An antibody Fv against ribosome-binding factor A

The target was ribosome-binding factor A from Spirochaetota: MNSSLRRQRLNRLICIEISKLLQKDLKDPRFDGEFITITRAEIKDDQKNADVFFTVLDHKKKKKIAEAFNSASAFIMRRLADVIKIRYIPVLHFFYDHDLKEADRIVDIINKEAKG

The starting Fv, with its heavy chain (HC) and light chain (LC) each numbered sequentially, was: VH: QVQLKQSGPGLVQPSQSLSITCTVSGFSDTSLGVHWVRQSPGKGLEWLGLIGKGGVTRYSPAFISRLSISEDNSKSQVFFKMNSLQADDTAIYFCARPGGGNLSFGMDYWGQGTSVTVSS VL: DIVMTQSQKFMSTTVGDRVSITCKASQNINFLVAWYQQKPGQSPKLLIYSLPVRHTGVPDRFTGSGSGTDFTLTISNMQSEDLADYFCQQLNPSYPPTFGGGTKLEIK

The predicted pose of the binder on its target:
Amino acid sequence: MNSSLRRQRLNRLICIEISKLLQKDLKDPRFDGEFITITRAEIKDDQKNADVFFTVLDHKKKKKIAEAFNSASAFIMRRLADVIKIRYIPVLHFFYDHDLKEADRIVDIINKEAKG
Amino acid sequence: QVQLKQSGPGLVQPSQSLSITCTVSGFSDTSLGVHWVRQSPGKGLEWLGLIGKGGVTRYSPAFISRLSISEDNSKSQVFFKMNSLQADDTAIYFCARPGGGNLSFGMDYWGQGTSVTVSS
Amino acid sequence: DIVMTQSQKFMSTTVGDRVSITCKASQNINFLVAWYQQKPGQSPKLLIYSLPVRHTGVPDRFTGSGSGTDFTLTISNMQSEDLADYFCQQLNPSYPPTFGGGTKLEIK
Repeated sequence: MNSSLRRQRLNRLICIEISKLLQKDLKDPRFDGEFITITRAEIKDDQKNADVFFTVLDHKKKKKIAEAFNSASAFIMRRLADVIKIRYIPVLHFFYDHDLKEADRIVDIINKEAKG
Repeated sequence: QVQLKQSGPGLVQPSQSLSITCTVSGFSDTSLGVHWVRQSPGKGLEWLGLIGKGGVTRYSPAFISRLSISEDNSKSQVFFKMNSLQADDTAIYFCARPGGGNLSFGMDYWGQGTSVTVSS
Repeated sequence: DIVMTQSQKFMSTTVGDRVSITCKASQNINFLVAWYQQKPGQSPKLLIYSLPVRHTGVPDRFTGSGSGTDFTLTISNMQSEDLADYFCQQLNPSYPPTFGGGTKLEIK
């Protein structure tokens, strides 16, 4: 199997399964009522670590949401081990997805200017 | 059972306002938010806006100058108002739920649609 | 804005065929695409989201594939009830949701 394709599949599975956990199993109050999307995951070259990126509709909450995810990372890793059949679940590090920030900022600017 | 039920007028005069109410039932958390989308033969499906928990809104840039979305959570209702309608605003207007508060899950439940005709 | 393009507005098919409907995003959206089915007089029905996840109750003959900018909805063993319009939608929340123009499946 092509190692690049296997990594892409694993990155996608991580995103999907974390999104499912966020919907039902992650109970931290900081998630409550927030529109949060897992946008991508990047298993690092050492295959022991993975970066997981998210966005949130209310961008003022990005730091609080990152803290909540990182405090729950061990729980999330245990749940991924139940559903992803691989030898090692990488250590997860959660970040706000800054690569999408420019597009999100443009939409926010347009919304603020039109509504005052 | 999960249901989004829409109400509102079907015929609107030019330059008047359109108001539609979306009543959400069958969810354990009635504050999960609502998308608004319209469909017309010429333009297909167009996203208009979203209201999330706490009243956080996001509007399509194309419609933001004349669109307002608000809510009454005590009645599980979301209100859509669009001003200054013209003939090309003739469409079927839908409310739809973002899947479990996660925008990457798509719009998993849709209202029945409100057919709106703007007479020329 | 992310433009979603379905280049085939109509596709002819027969029951039992394998049908592939394509959708192209104007920029990389990774796997963040949804597919909807719509029959005349009905609301859209979610089929696939965040590839390759099938929504609850969607038959196995519907599969989604692709990543980046090029996406495909495949219907294996086409059934008469699958004759409908099909739309893609981008799911990246940093951009306004946008939909493809749709592809209508017709009988040959």

All structures and binding outcomes here were computed, and none was measured.

The first design carried LC S50K+L51I in CDR-L2. Both original residues grazed I16 on a target helix, and L51 also grazed target R12. The binder was predicted to be a weaker hit than the running best, the starting Fv. No reliable pose emerged. A lysine near R12 may have been repelled, though the edits were not tested apart here.

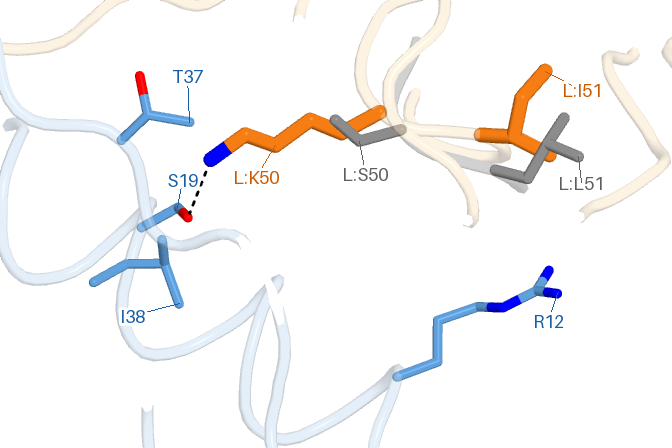
LC S50K+L51I near target R12, S19, T37 and I38, with old side chains gray, new ones orange and target residues blue. Throughout, dashed lines are the polar contacts of just the one model drawn; the text follows the consensus of the predictions, so the two can differ.

The next design combined HC V56L+N102S+F105G. V56 had rested on target L57, N102 had brushed target S19, I36 and T37, and F105 had lain against target S19, K20 and Q23. The change decreased predicted affinity and left the pose uncertain. Glycine offers no side chain to cover a helix, so losing the F105 ring was a plausible cause.

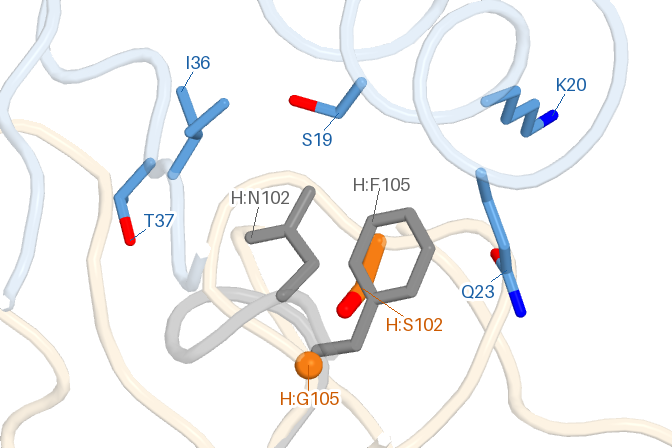
HC N102S+F105G, laid onto the earlier pose, near target S19, K20, Q23, I36 and T37.

HC L32Q+F105L came together with LC S94D. L32 had skimmed target F35, F105 had covered the helix, and S94 had sat against target L100. With these edits in the sequence, affinity was expected to be lower. The complex could not be modelled with confidence. Leucine may have covered less of the helix, or aspartate may have suited the nonpolar L100 poorly.

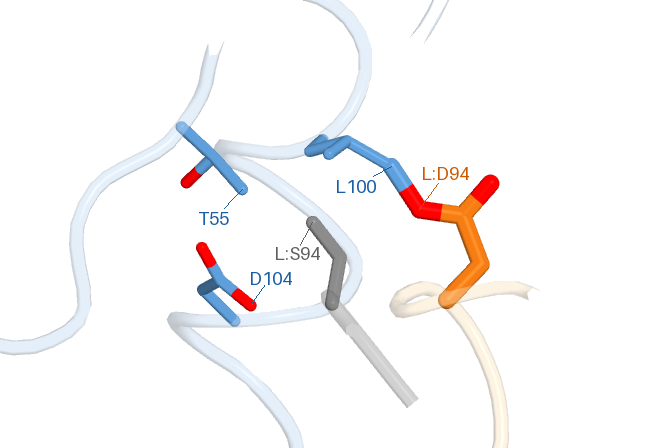
LC S94D near target T55, L100 and D104.

HC R58Y+N102I was then paired with LC N30I. R58 had contacted target L57 and V107 and formed salt bridges with target D104 and D108. N102 had made only light contacts, as had N30 with target T39 and R40. Introducing the set brought a predicted decline in binding, with no dependable pose to show which edit was responsible.

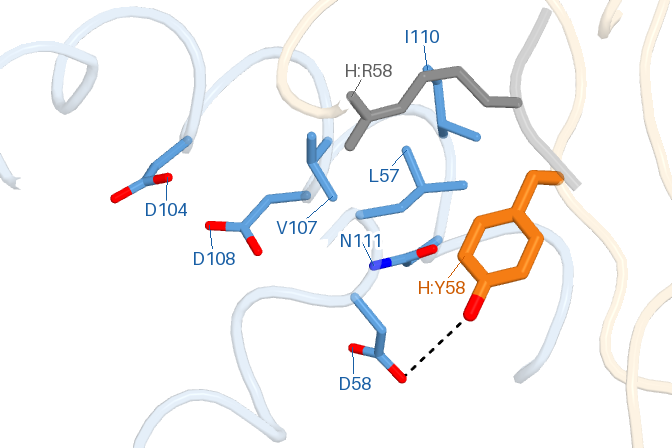
HC R58Y near target L57, D104, V107 and D108.

HC G33F changed a CDR-H1 glycine that just reached target F35. This binder was a weaker predicted hit than the running best. Its placement was unresolved, but a phenyl ring probably needed more room than the site allowed.

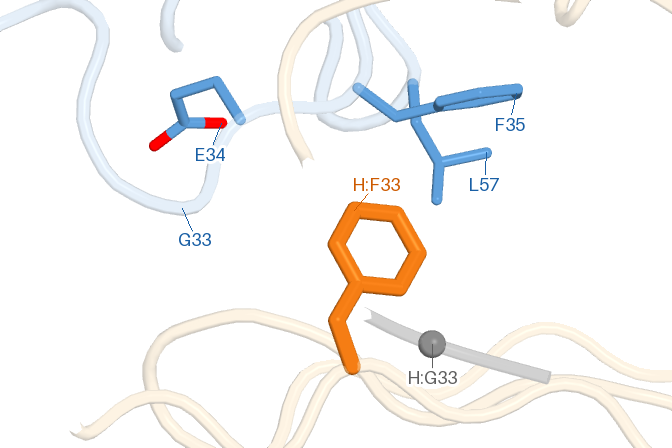
HC G33F near target G33, E34, F35 and L57.

Another design joined HC S104H to LC F31E+P93D. S104 had grazed target T37, F31 had leaned on target R12 and C15, and P93 had pressed against T37. The change lowered computed affinity, and no clear pose was found. Carboxylates are costly to remove from water, which may have counted against placing them at these packed sites.

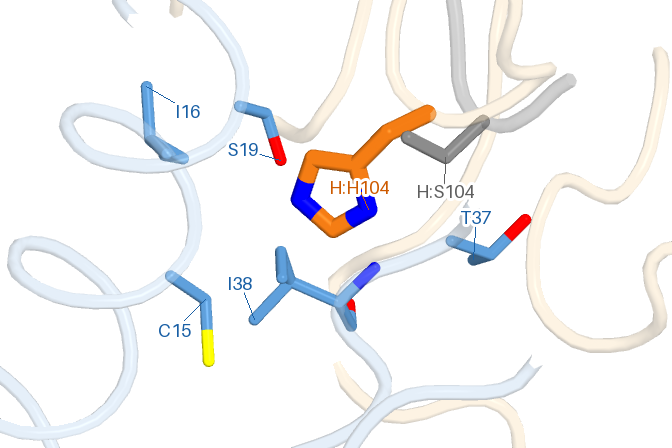
HC S104H near target C15, I16, S19, T37 and I38.

HC S104L altered the same serine beside target T37, this time alone. Predicted affinity was essentially unchanged, and the starting Fv remained the running best. Leucine packed against target T37 and I38, but the salt bridge from HC R58 to target D108 and a backbone hydrogen bond from HC I64 to target K115 disappeared. Gains and losses may have cancelled.

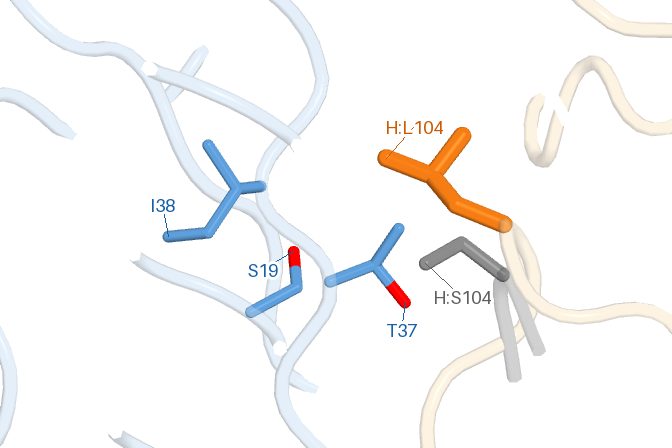
HC S104L near target S19, T37 and I38.

HC R58Y was next combined with LC F31Y, replacing the arginine that bridged to target D104 and D108 and the phenylalanine on target R12 and C15. The pair gave a predicted improvement in binding and became the running best. In a shifted pose, Y58 lay on target F35 and L57, while Y31 kept the helix contacts and added a hydrogen bond to the backbone of target I38. Aromatic packing and a well-placed hydroxyl seemed to outweigh the lost salt bridges, although neither edit could be credited alone.

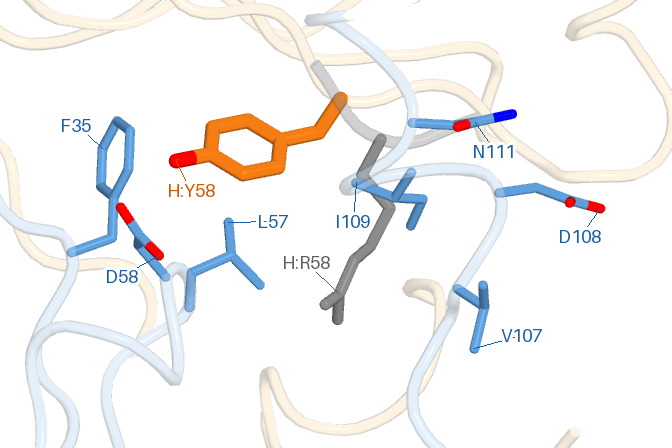
HC R58Y near target F35, L57, V107 and D108.

On that background came HC G101R with LC Y31S+L32F. G101 had skimmed target F35, Y31 had linked the target helix to I38, and L32 had rested on target T37 and T39. The binder was a comparable predicted hit to the running best and was not kept. The pose moved, and R101 hydrogen-bonded to the backbone of target L22, L26 and I36, packed on target F31 and paired with target D32. However, HC K53 lost its own salt bridge to D32, and S31 only grazed R12, while F32 kept the leucine's partners. The design apparently traded one anchor for another.

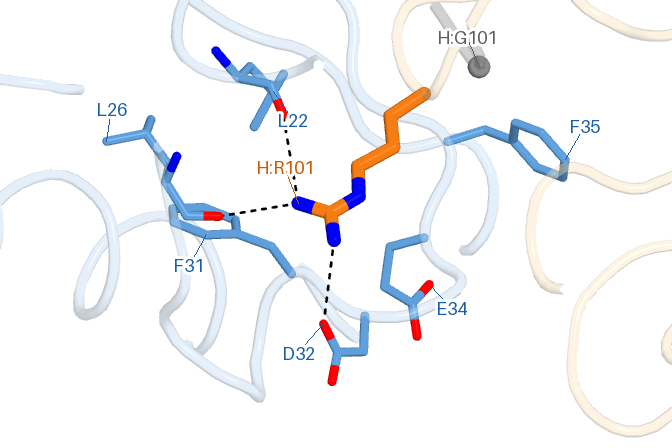
HC G101R near target L22, L26, F31 and D32.

LC L51I was tried alone, at the leucine that brushed target R12 and I16. The change did not appreciably alter predicted affinity and was set aside. Isoleucine made the same faint contacts, suggesting that branching mattered little at this edge.

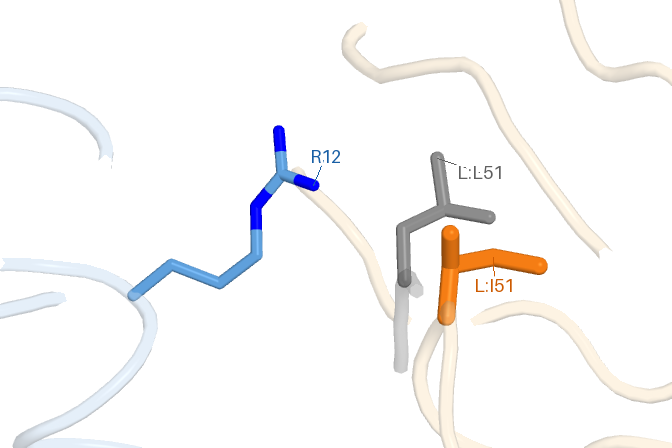
LC L51I near target R12.

LC L51K replaced the same leucine beside target R12 and I16. With lysine there, expected affinity was lower, and the pose became unreliable. Since isoleucine had been tolerated, positive charge near R12 was the likely difficulty.

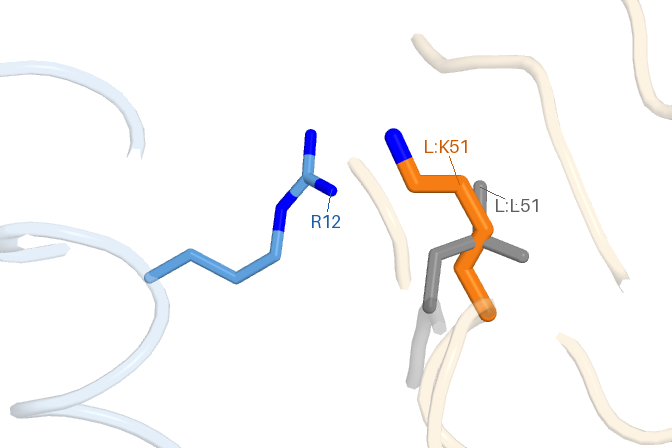
LC L51K near target R12.

LC Y95F removed the hydroxyl from a CDR-L3 tyrosine in slight contact with target L100 and I106. It brought a computed improvement in binding and was carried forward. F95 had no persistent contact with the target in this model, so the contacts did not explain the gain.

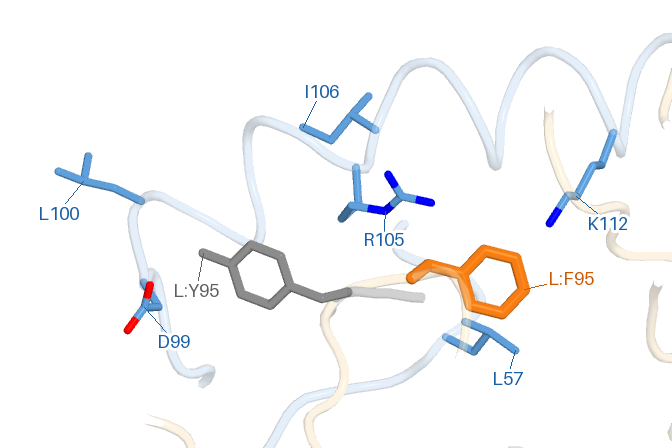
LC Y95F near target L100, R105 and I106.

The following design combined HC V56L+S104T with LC P93L. V56 by then had no stable target contact, S104 grazed target S19 and T37, and P93 sat on T37. The binder was predicted to be a far stronger hit and became the running best. The pose shifted, with L93 settling on target F35 and L57. HC N102 gained a hydrogen bond to the backbone of target I36, and LC N92 packed on target T37 and hydrogen-bonded to target T55. L56 and T104 engaged no more than their predecessors, which pointed to leucine covering a hydrophobic patch as the likeliest cause, though it was never isolated.

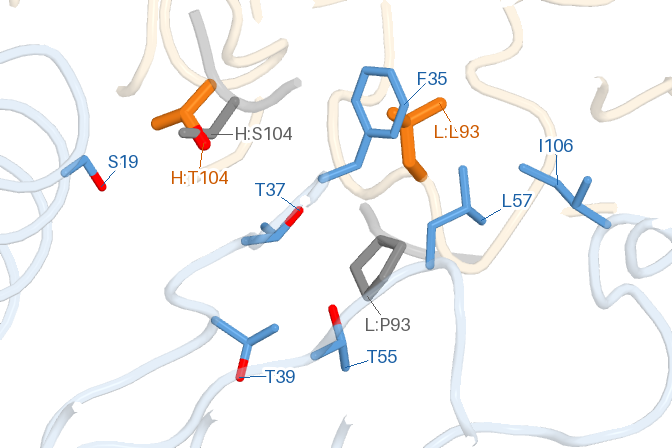
LC P93L and HC S104T near target S19, F35, T37 and L57.

LC S94Y replaced a serine that now hydrogen-bonded to target T55. The change increased predicted affinity and was kept. Tyrosine packed against target T55, L100 and R105, hydrogen-bonded to target E102, and paired its backbone with that of target I106. HC Y59 and I64 also gained contact with target I109. A large ring with a polar tip probably suited this mixed surface and helped hold the target's C-terminal stretch against the antibody.

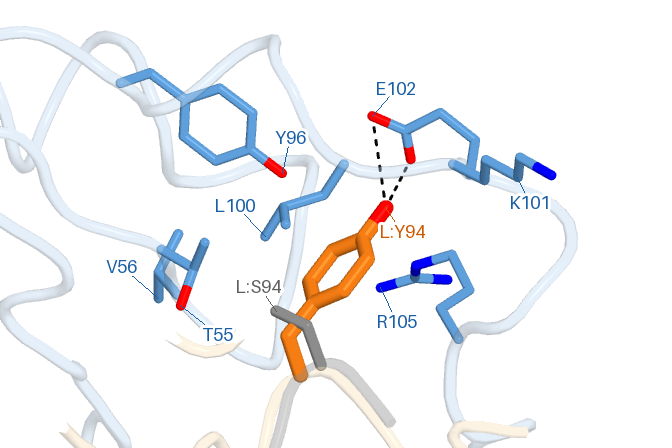
LC S94Y near target T55, L100, E102 and R105.

HC G33N+Y58K+N102V changed the glycine beside target F35, the tyrosine on target L57, I106 and D108, and the asparagine bonded to the backbone of target I36. With these edits, predicted affinity was much lower. In an altered pose, N33 only brushed target G33 and F35, K58 kept L57 and formed a salt bridge with D108, and V102 packed on target L22, F31 and I36. These contacts apparently could not replace the aromatic packing and the backbone hydrogen bond. HC W47 also lost target I106, and HC K53 lost its salt bridge to target D32.

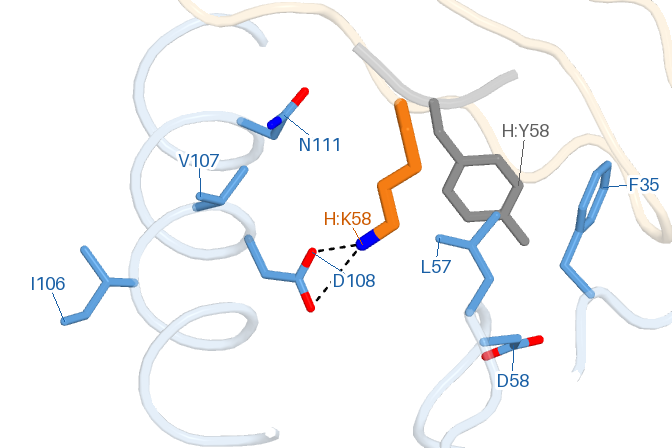
HC Y58K near target F35, L57, I106 and D108.

HC G52M changed a CDR-H2 glycine lying just within reach of target F35. Introducing it produced a steep predicted decline in binding. No trustworthy pose remained, but methionine may have crowded F35 or distorted a loop that depended on glycine.

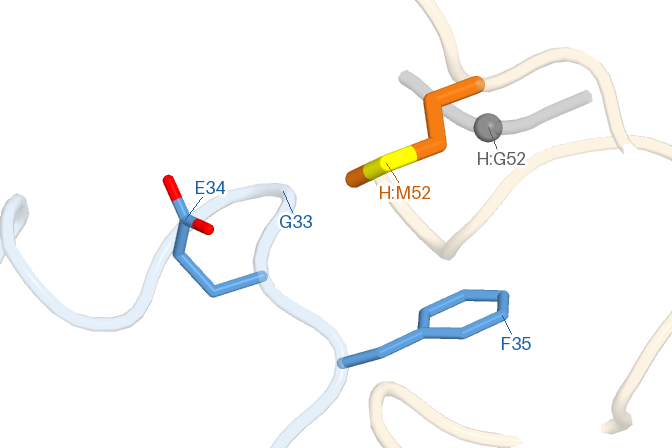
HC G52M near target G33, E34 and F35.

The best design overall carried HC V56L+R58Y+S104T and LC F31Y+P93L+S94Y+Y95F. It had a confidently modelled interface and was predicted to bind far better than the starting Fv.

Its sequence was: VH: QVQLKQSGPGLVQPSQSLSITCTVSGFSDTSLGVHWVRQSPGKGLEWLGLIGKGGLTYYSPAFISRLSISEDNSKSQVFFKMNSLQADDTAIYFCARPGGGNLTFGMDYWGQGTSVTVSS VL: DIVMTQSQKFMSTTVGDRVSITCKASQNINYLVAWYQQKPGQSPKLLIYSLPVRHTGVPDRFTGSGSGTDFTLTISNMQSEDLADYFCQQLNLYFPPTFGGGTKLEIK

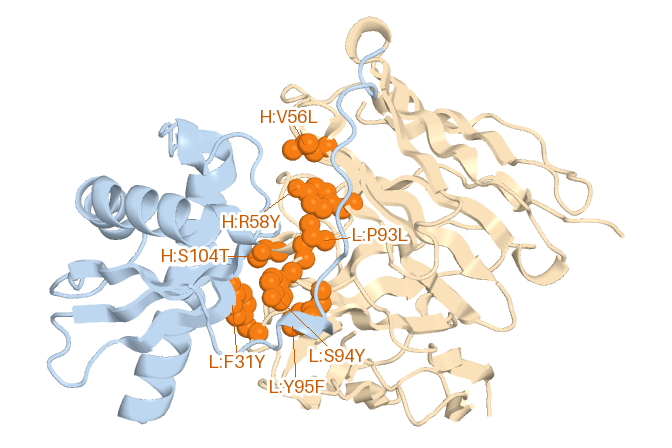
The whole final complex, with the target pale blue, the binder pale orange and side chains that differ from the start as orange spheres.

The predictions favored hydrophobic cover for target F35, L57 and I106, supplied by leucine at LC 93 and tyrosine at HC 58, with support from HC W47 and L50 and LC P96. They also favored tyrosines that could both pack and hydrogen-bond, at LC 94 between target T55, L100 and E102, and at LC 31 between the target helix and I38. Around this core, the best model kept HC F105 on the helix and HC K53 paired with target D32. Asparagines at HC 102 and LC 92 bonded to the target's strands, and the backbone of HC T57 and Y59 paired with target I109 and V107.

The predictions disfavored bulky replacements for HC G33 and G52 beside target F35, and lysine at LC 51 near target R12. Shrinking HC F105 or putting acidic residues at LC 31, 93 or 94 also accompanied weaker predicted binding, though only in combination with other edits. Extra contacts brought no predicted benefit when existing ones were lost along the way.